The target, ribonuclease P protein component from Bacteria candidate phyla: MIAKKHRFYGQGGIRYINRKGSTVRGSLFTVRYVPNKRPASYRAAVVVSKKVTKSAPKRNRIRRRLYELMRTEMGARVLGYDIVIIVFSDKLATMPPQELKAHLSEVLAQVGATS

The starting binder, a nanobody: QVQLVESGGGPVEAGGSLRLSCAASGRTDDIDLLAWFRQAPGKEREFLSVLFWSDGTTSIADSVKGRFTMSRDPAKITVYLQMNGLKPEDTAVYYCAAFELPEGPDEEPPDNDDDWGQGTQVTVSS

Backbone model:
């Protein structure tokens, strides 16, 4: 789990980013993001639908793996932004850790870039 | 309940093109995204493309990037998948799905697992 200050709370935060955010496209997941006026902070949420996999353990594993990477390595790359990671492939549950890290790193490097 | 109806599939020769349609009706106010998936016989369902309904922004899976494009008709809740340069490995049933995003980060999305269309068959011959 990521730190409390990096989590969304309450209604509307994820849907706001979806409605107003910019997009970084990825093949296995997509990131929507907004600037947040807090240059030393970020918030992140991971969304995994049952349409991706009916296995709740797999969905929870995808969320845990992505949140752990945000906590340990990737959060600094998105300071000043709030992001929603929307997952479309259950391959993220089982792919090797270095491969998952590479996919996330490539996508998050584009957050805040002019597209 | 939302109803999704796919159409536009059929046989096509390799190198050819098809345009699939997905019309949404019923309870559509909560749709945040529409997506295309496909499933070949004996294989797992594969994500192809998503459209964010709020602004029409799309994302495409690497496996079909450059060949497939997703679009919408803003006058109706209808999305399209334009498929060019079709190959025999594109043979599959193509499904449309509607997604509703959750209210909070630790919640399961409120989507029903049955919010899929019935599918449309695409068969690409060599």
């Amino acid at each position: 789990m990521i730190a409390k200050k990096h989590r969304f709370y309450g209604q509307g935060g994820i849907r706001y980013i979806n409605r107003k955010g910019s997009t970084v496209r990825g093949s296995l997941f997509t990131v929507r993001y907004v600037p947040n006026k807090r240059p030393a902070s970020y918030r992140a949420a991971v969304v995994v639908s049952k349409k991706v996999t009916k296995s709740a353990p797999k969905r929870n594993r995808i969320r845990r793996r992505l949140y752990e990477l945000m906590r340990t390595e990737m959060g600094a790359r998105v300071l000043g932004y709030d992001i929603v990671i929307i997952v479309f492939s259950d391959k993220l549950a089982t792919m090797p850790p270095q491969e998952l890290k590479a996919h996330l790193s490539e996508v998050l490097a584009q957050v805040g870039a002019t597209s | 309940q939302v109803q999704l109806v796919e159409s536009g599939g059929g046989p096509v020769e390799a190198g050819g093109s098809l345009r699939l349609s997905c019309a949404a009706s019923g309870r559509t106010d909560d749709i945040d995204l529409l997506a295309w998936f496909r499933q070949a016989p004996g294989k797992e369902r594969e994500f192809l493309s998503v459209l964010f309904w709020s602004d029409g922004t799309t994302s495409i899976a690497d496996s079909v990037k450059g060949r497939f494009t997703m679009s919408r008709d803003p006058a109706k809740i209808t999305v399209y998948l334009q498929m060019n340069g079709l190959k025999p490995e594109d043979t599959a049933v193509y499904y449309c799905a509607a997604f509703e995003l959750p209210e909070g980060p630790d919640e399961e999305p409120p989507d029903n697992d049955d919010d899929w269309g019935q599918g449309t068959q695409v068969t690409v011959s060599s």

The site is rich in arginine and lysine. The binder's CDR2 lies against target strand residues T23, T30, R32 and I86, while its CDR3 reaches the helix carrying I14 and N18 and the loop carrying K51. Target F88 meets CDR2, CDR3 and the framework. Numbering is sequential along each chain, without an antibody scheme.

All structures and binding effects here are predictions from modelled interfaces, not measurements. Each variant is compared with the template, the best design so far.

## Variant 1

Q: What happens with F52D and T58L in CDR2, plus D113E in CDR3?

A: The changes are predicted to be very damaging, and no reliable pose emerges. In the template, binder F52 rests against target T30, R32 and I86, a surface that a small, charged aspartate probably covers poorly. Binder T58 bonds to target R25 through its backbone, and D113 is peripheral. Their separate effects are unknown.

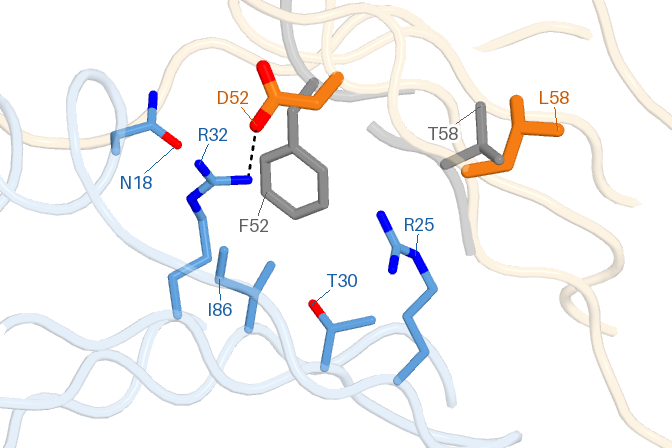
F52D and T58L near target R25, T30, R32 and I86, with old side chains gray, new ones orange and target residues blue. In every panel, a dashed line is a polar contact in that particular model; only those that persist from model to model count as bonds in the text.

## Variant 2

Q: How do D55E and S59E in CDR2 fare with N112S in CDR3?

A: The modelled interaction gets much weaker. Binder E55 keeps the salt bridge to target R32, E59 trades a hydrogen bond to target T30 for a salt bridge to R25, and S112 stays marginal. However, binder F52 leaves target I86, and S54 loses its bond to the target's N18 backbone. The longer acids may displace CDR2 despite their suitable charge.

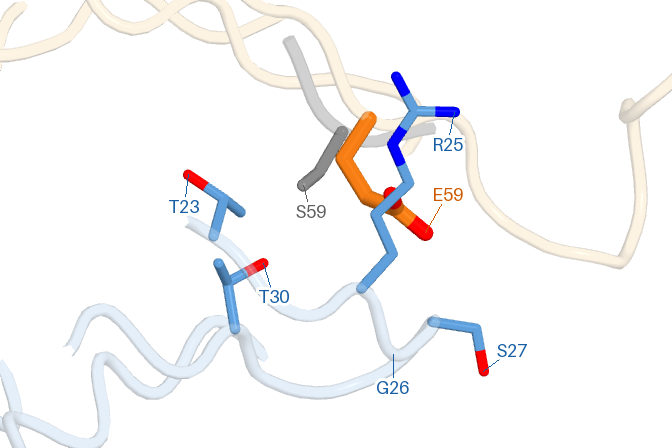
S59E beside target R25, G26 and T30.

## Variant 3

Q: What about V50K, F52A and D55S, all in CDR2?

A: This variant is expected to be a far weaker binder, with no dependable pose. Lysine puts a positive charge where valine met target F88, alanine removes the ring at 52, and serine cannot form a salt bridge with target R32. Any of these could contribute.

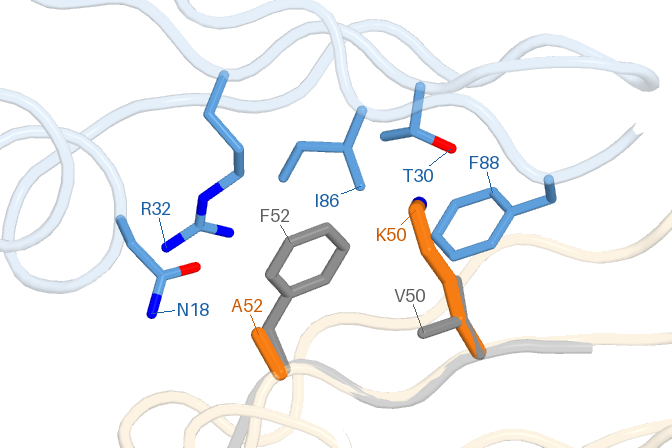
F52A and V50K laid onto the template's pose, near target T30, R32, I86 and F88.

## Variant 4

Q: What does N112D do alone in CDR3?

A: It is predicted to be tolerated, with essentially no change, and the template stays. Both asparagine and aspartate only graze target K51, so the added charge is probably too loosely placed to matter.

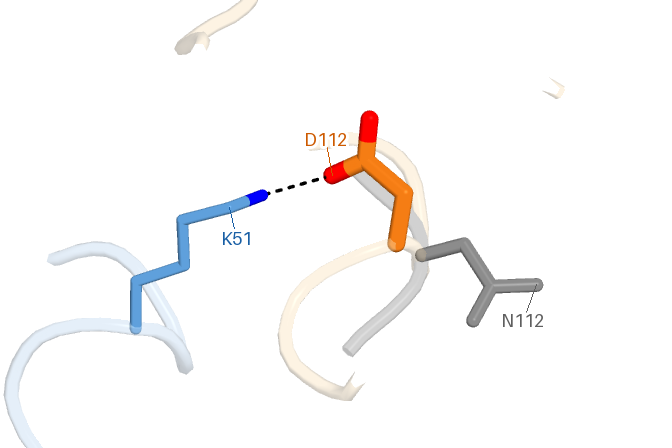
N112D beside target K51.

## Variant 5

Q: How does the binder respond to S54W in CDR2 with A97W and D106E in CDR3?

A: The set is computed to be strongly unfavorable. Binder W54 still touches target R19 but lacks serine's hydrogen bond to the N18 backbone. Binder W97 adds target S49 to its K51 contact, while neighboring A98 loses its backbone bond to that lysine. E106 finds no steady partner. The bulky rings may cost more in hydrogen bonding than they return in packing, even with a new salt bridge from binder E100 to target R15.

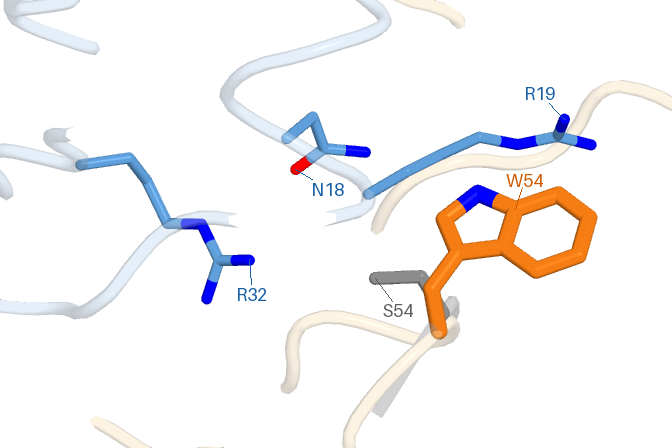
S54W near target N18, R19 and R32.

## Variant 6

Q: What follows from F52H alone in CDR2?

A: The modelled interaction gets stronger, and this becomes the template. Histidine gives up target I86 but keeps R32, reaches T23 and hydrogen-bonds to T30. Binder D55 also gains a bond to target T23, and binder D32 and L33 meet target N18 and F88, respectively. A ring that can hydrogen-bond seems to suit this threonine-lined strand surface better than a purely hydrophobic one.

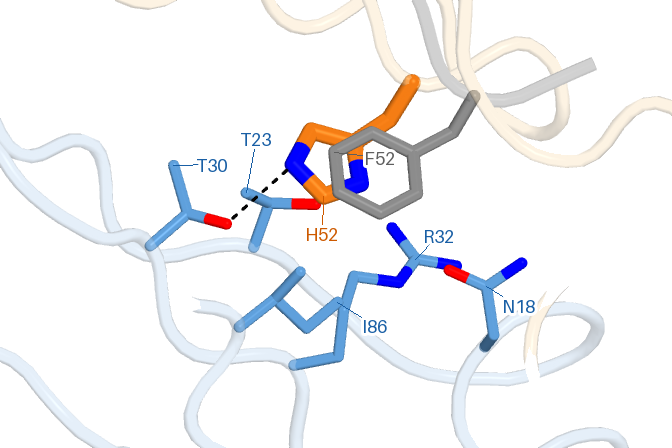
F52H among target T23, T30, R32 and I86.

## Variant 7

Q: What comes of S54N in CDR2 with D106Y and N112D in CDR3?

A: Together they are predicted to be advantageous, and all three are carried forward. Binder N54 preserves the bond to the target's N18 backbone, though serine's contacts with R19 and R32 go. Y106 brushes target R7 and F8, where aspartate had no steady contact, and D112 remains marginal. N112D made little difference alone, which points toward the other two changes, but the contacts do not clearly explain the gain.

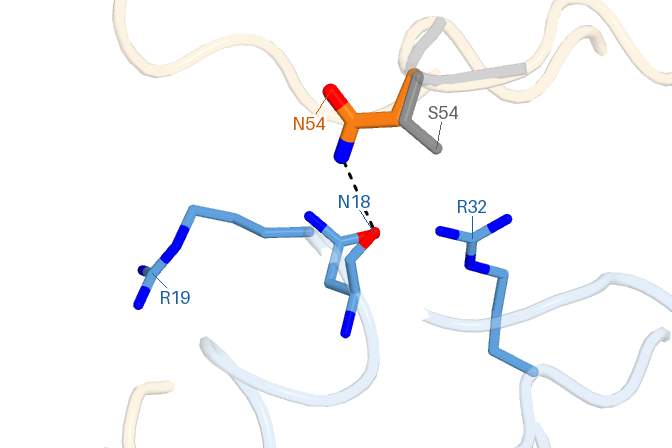
S54N near target N18, R19 and R32.

## Variant 8

Q: What is the effect of L34M in CDR1 with G104D and P110E in CDR3?

A: The result is expected to be a stronger binder and takes over as the template. The new side chains do little directly: M34 and D104 have no steady target contact, and E110 only skims target K50. Binder Y106, however, now packs against target F8 and bonds to its backbone, while binder P105 moves from F8 to target A45. Replacing a glycine and a proline may let CDR3 settle differently, though no single change can be credited.

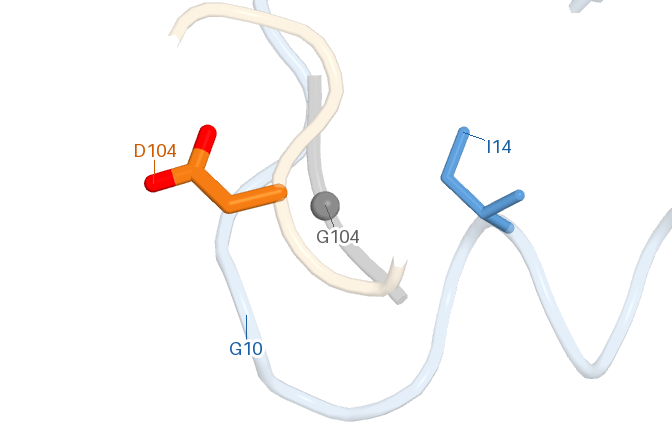
G104D near target G10 and I14.

## Variant 9

Q: How do D55F and S59I in CDR2 combine with E110Y in CDR3?

A: They are computed to be highly unfavorable, leaving no trustworthy pose. Binder D55 pairs with target R32 and bonds to T23, while S59 bonds to the target's G26 backbone. Hydrophobic side chains can do neither job, a likelier cause than the change at lightly engaged 110.

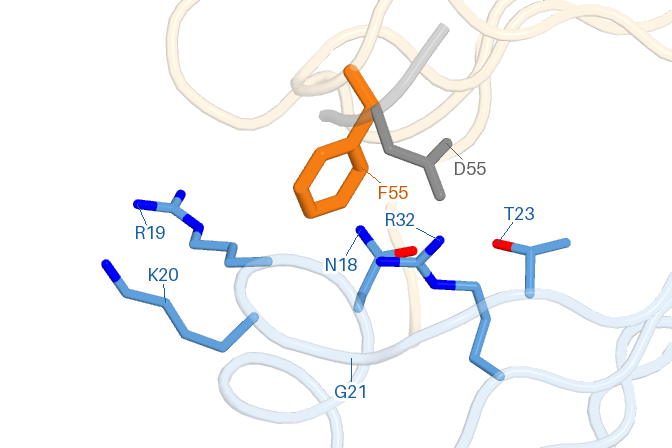
D55F near target T23 and R32.

## Variant 10

Q: Where do N54L and S59N in CDR2, plus L101T in CDR3, lead?

A: The modelled interaction gets far weaker, and the pose shifts. Binder L101 lay against target I14, N18 and I86; the smaller, polar threonine keeps I14 but turns to Q11 and R15. Binder L54 and N59 lack their predecessors' bonds to the target backbone, and H52 loses target T23 and T30. New CDR1 contacts with target R19 apparently cannot compensate.

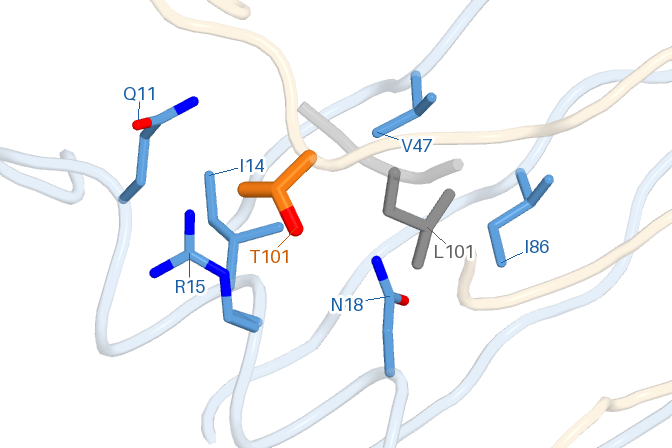
L101T among target Q11, I14, R15 and I86.

## Variant 11

Q: What if H52F in CDR2 joins P109D and D113E in CDR3?

A: The combination is predicted to be severely damaging. Binder D109 leaves target K50 for salt bridges with R59 and R63, and E113 has no steady contact. Phenylalanine regains target I86 but cannot hydrogen-bond to T30, and binder N54 and D55 lose their bonds to target N18 and T23. As variant 6 suggests, the polar network around histidine probably matters.

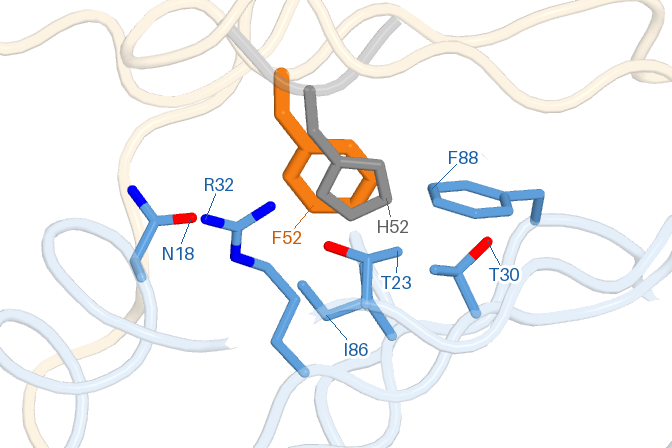
H52F among target T23, T30, I86 and F88.

## Variant 12

Q: What do L33R in CDR1 and P109I and E110D in CDR3 bring?

A: A much weaker binder is expected. Binder R33 packs against target I86 but brings positive charge to an already basic surface. I109 makes only glancing contacts where proline rested on target K50, and D110 stays peripheral. Binder H52 also loses its packing with target T23 and R32, so the disturbance seems to spread into CDR2.

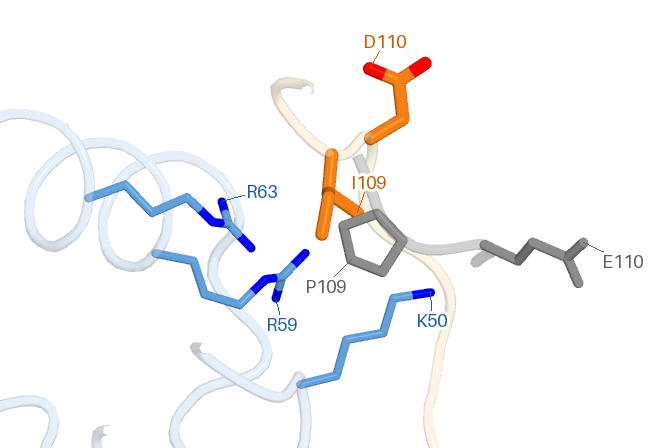
P109I and E110D near target K50, R59 and R63, with the old binder laid onto the new pose.

## Variant 13

Q: How does H52F in CDR2 fare alongside Y106D and E110G in CDR3?

A: The modelled interaction again gets much weaker. The template's Y106 packs against target R7, F8, A45 and Y67 and bonds to the backbones of F8 and A44. Aspartate holds none of these, and G110 has no steady contact either. Binder F52 also forfeits the hydrogen bond to target T30. Both ring replacements plausibly contribute.

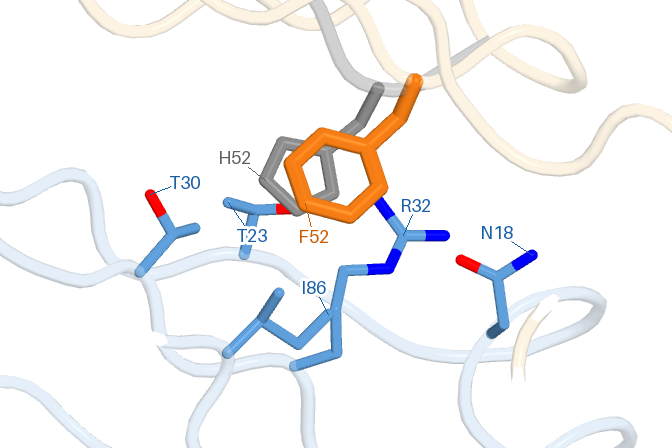
H52F near target T23, T30, R32 and I86.

## Variant 14

Q: What results from D32N in CDR1 with L101D and D112G in CDR3?

A: These changes are computed to be unfavorable. Binder D101 forms salt bridges with target R15 and R19 but abandons hydrophobic I14 and I86. Binder N32 touches target N18 without aspartate's hydrogen bond, and G112 remains marginal. Together with variant 10, this suggests that polar contacts at 101 substitute poorly for leucine's packing.

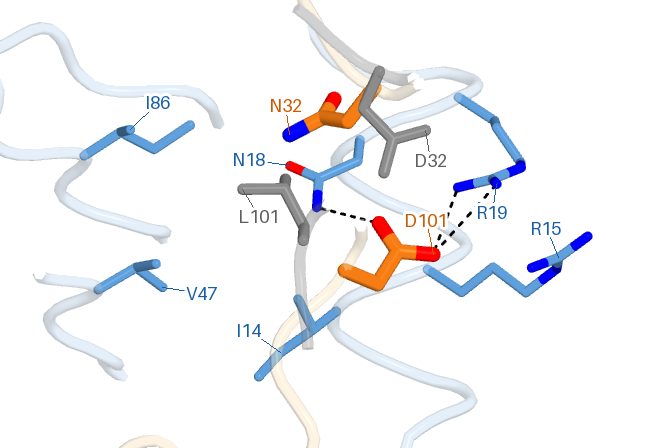
L101D and D32N near target I14, R15, N18 and R19.

## Variant 15

Q: What about P102A, Y106M and D114W, all in CDR3?

A: They are predicted to be very damaging, and the binder finds no convincing pose. Alanine replaces a rigid proline that sat on target V47, methionine lacks tyrosine's ring and hydroxyl, and tryptophan adds bulk where aspartate grazed target K54. Losing the well-connected Y106 is a plausible cause, though not an isolated one.

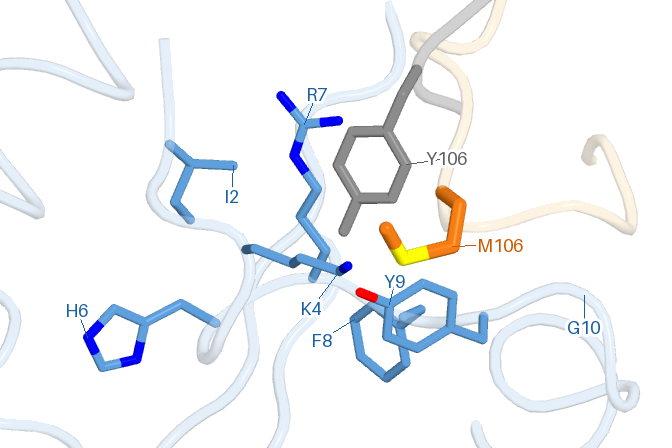
Y106M laid onto the template's pose, near target H6, R7 and F8.

## Variant 16

Q: How does S59R in CDR2 behave with P109N and D111E in CDR3?

A: This is expected to be a far weaker binder, again without a reliable pose. Serine fits against target R25 and the G26 backbone, where a long arginine could bring crowding and repulsion. The proline against target K50 also goes, while binder D111 was only lightly involved.

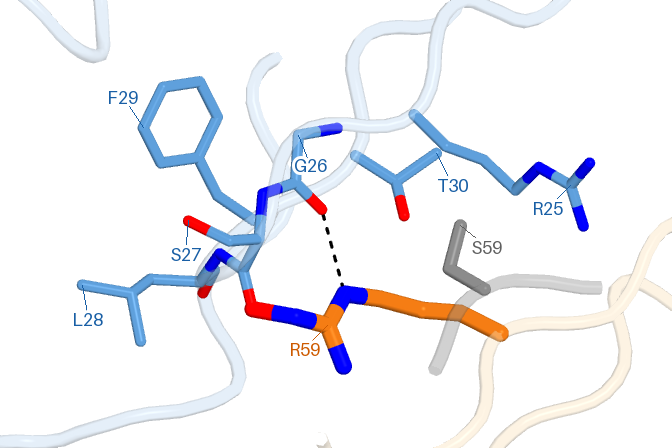
S59R beside target R25, G26 and S27.

## Variant 17

Q: What does E110W do alone in CDR3?

A: It is predicted to be tolerated, with little net change, so the template keeps E110. Tryptophan packs along target V47, V48 and S49 and bonds to the V48 backbone, while binder D111 gains bonds to target S49 and K50. Meanwhile, binder S59, A98 and F99 lose contacts with target R25, K51 and F88, respectively. The gains and losses may simply cancel.

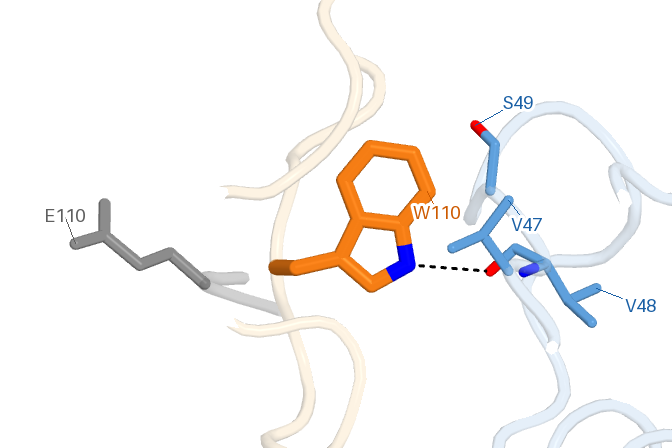
E110W along target V47, V48 and S49, with the old binder laid onto the new pose.

## The final design

Variant 8 is the best overall, carrying L34M, F52H, S54N, G104D, D106Y, P110E and N112D. Its interface is confidently modelled, and it is expected to be a much stronger binder than the start.

Its sequence: QVQLVESGGGPVEAGGSLRLSCAASGRTDDIDLMAWFRQAPGKEREFLSVLHWNDGTTSIADSVKGRFTMSRDPAKITVYLQMNGLKPEDTAVYYCAAFELPEDPYEEPEDDDDDWGQGTQVTVSS

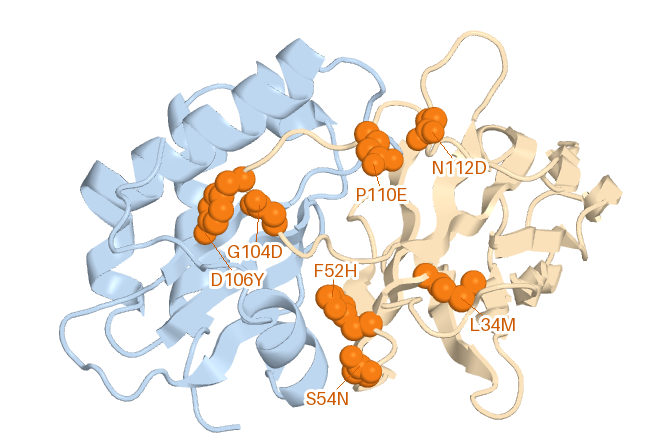
The final complex, with the target pale blue, the binder pale orange and the changed side chains as orange spheres.

## What this target wants

In CDR2, the predictions favor compact polar side chains: H52 against target T23, T30 and R32, D55 paired with target R32, and N54 and S59 bonding to the target backbone. Only the histidine's benefit is shown by a single change, so the other preferences are inferences.

In CDR3, they favor hydrophobic L101 on target I14 and I86, aromatic Y106 beside target F8 and Y67, and prolines at 102 and 109. Binder F47, V50 and F99 cover target F88, and A98 holds target K51 through its backbone. Positions 110 and 112 each accept a substitution with little predicted effect.

The modelled results argue against bulky residues at 54, 55 and 59, removing the ring at 52 or 106, and adding positive charge near the interface. Although the target is basic, they also discourage gaining salt bridges at the expense of close packing and existing hydrogen bonds.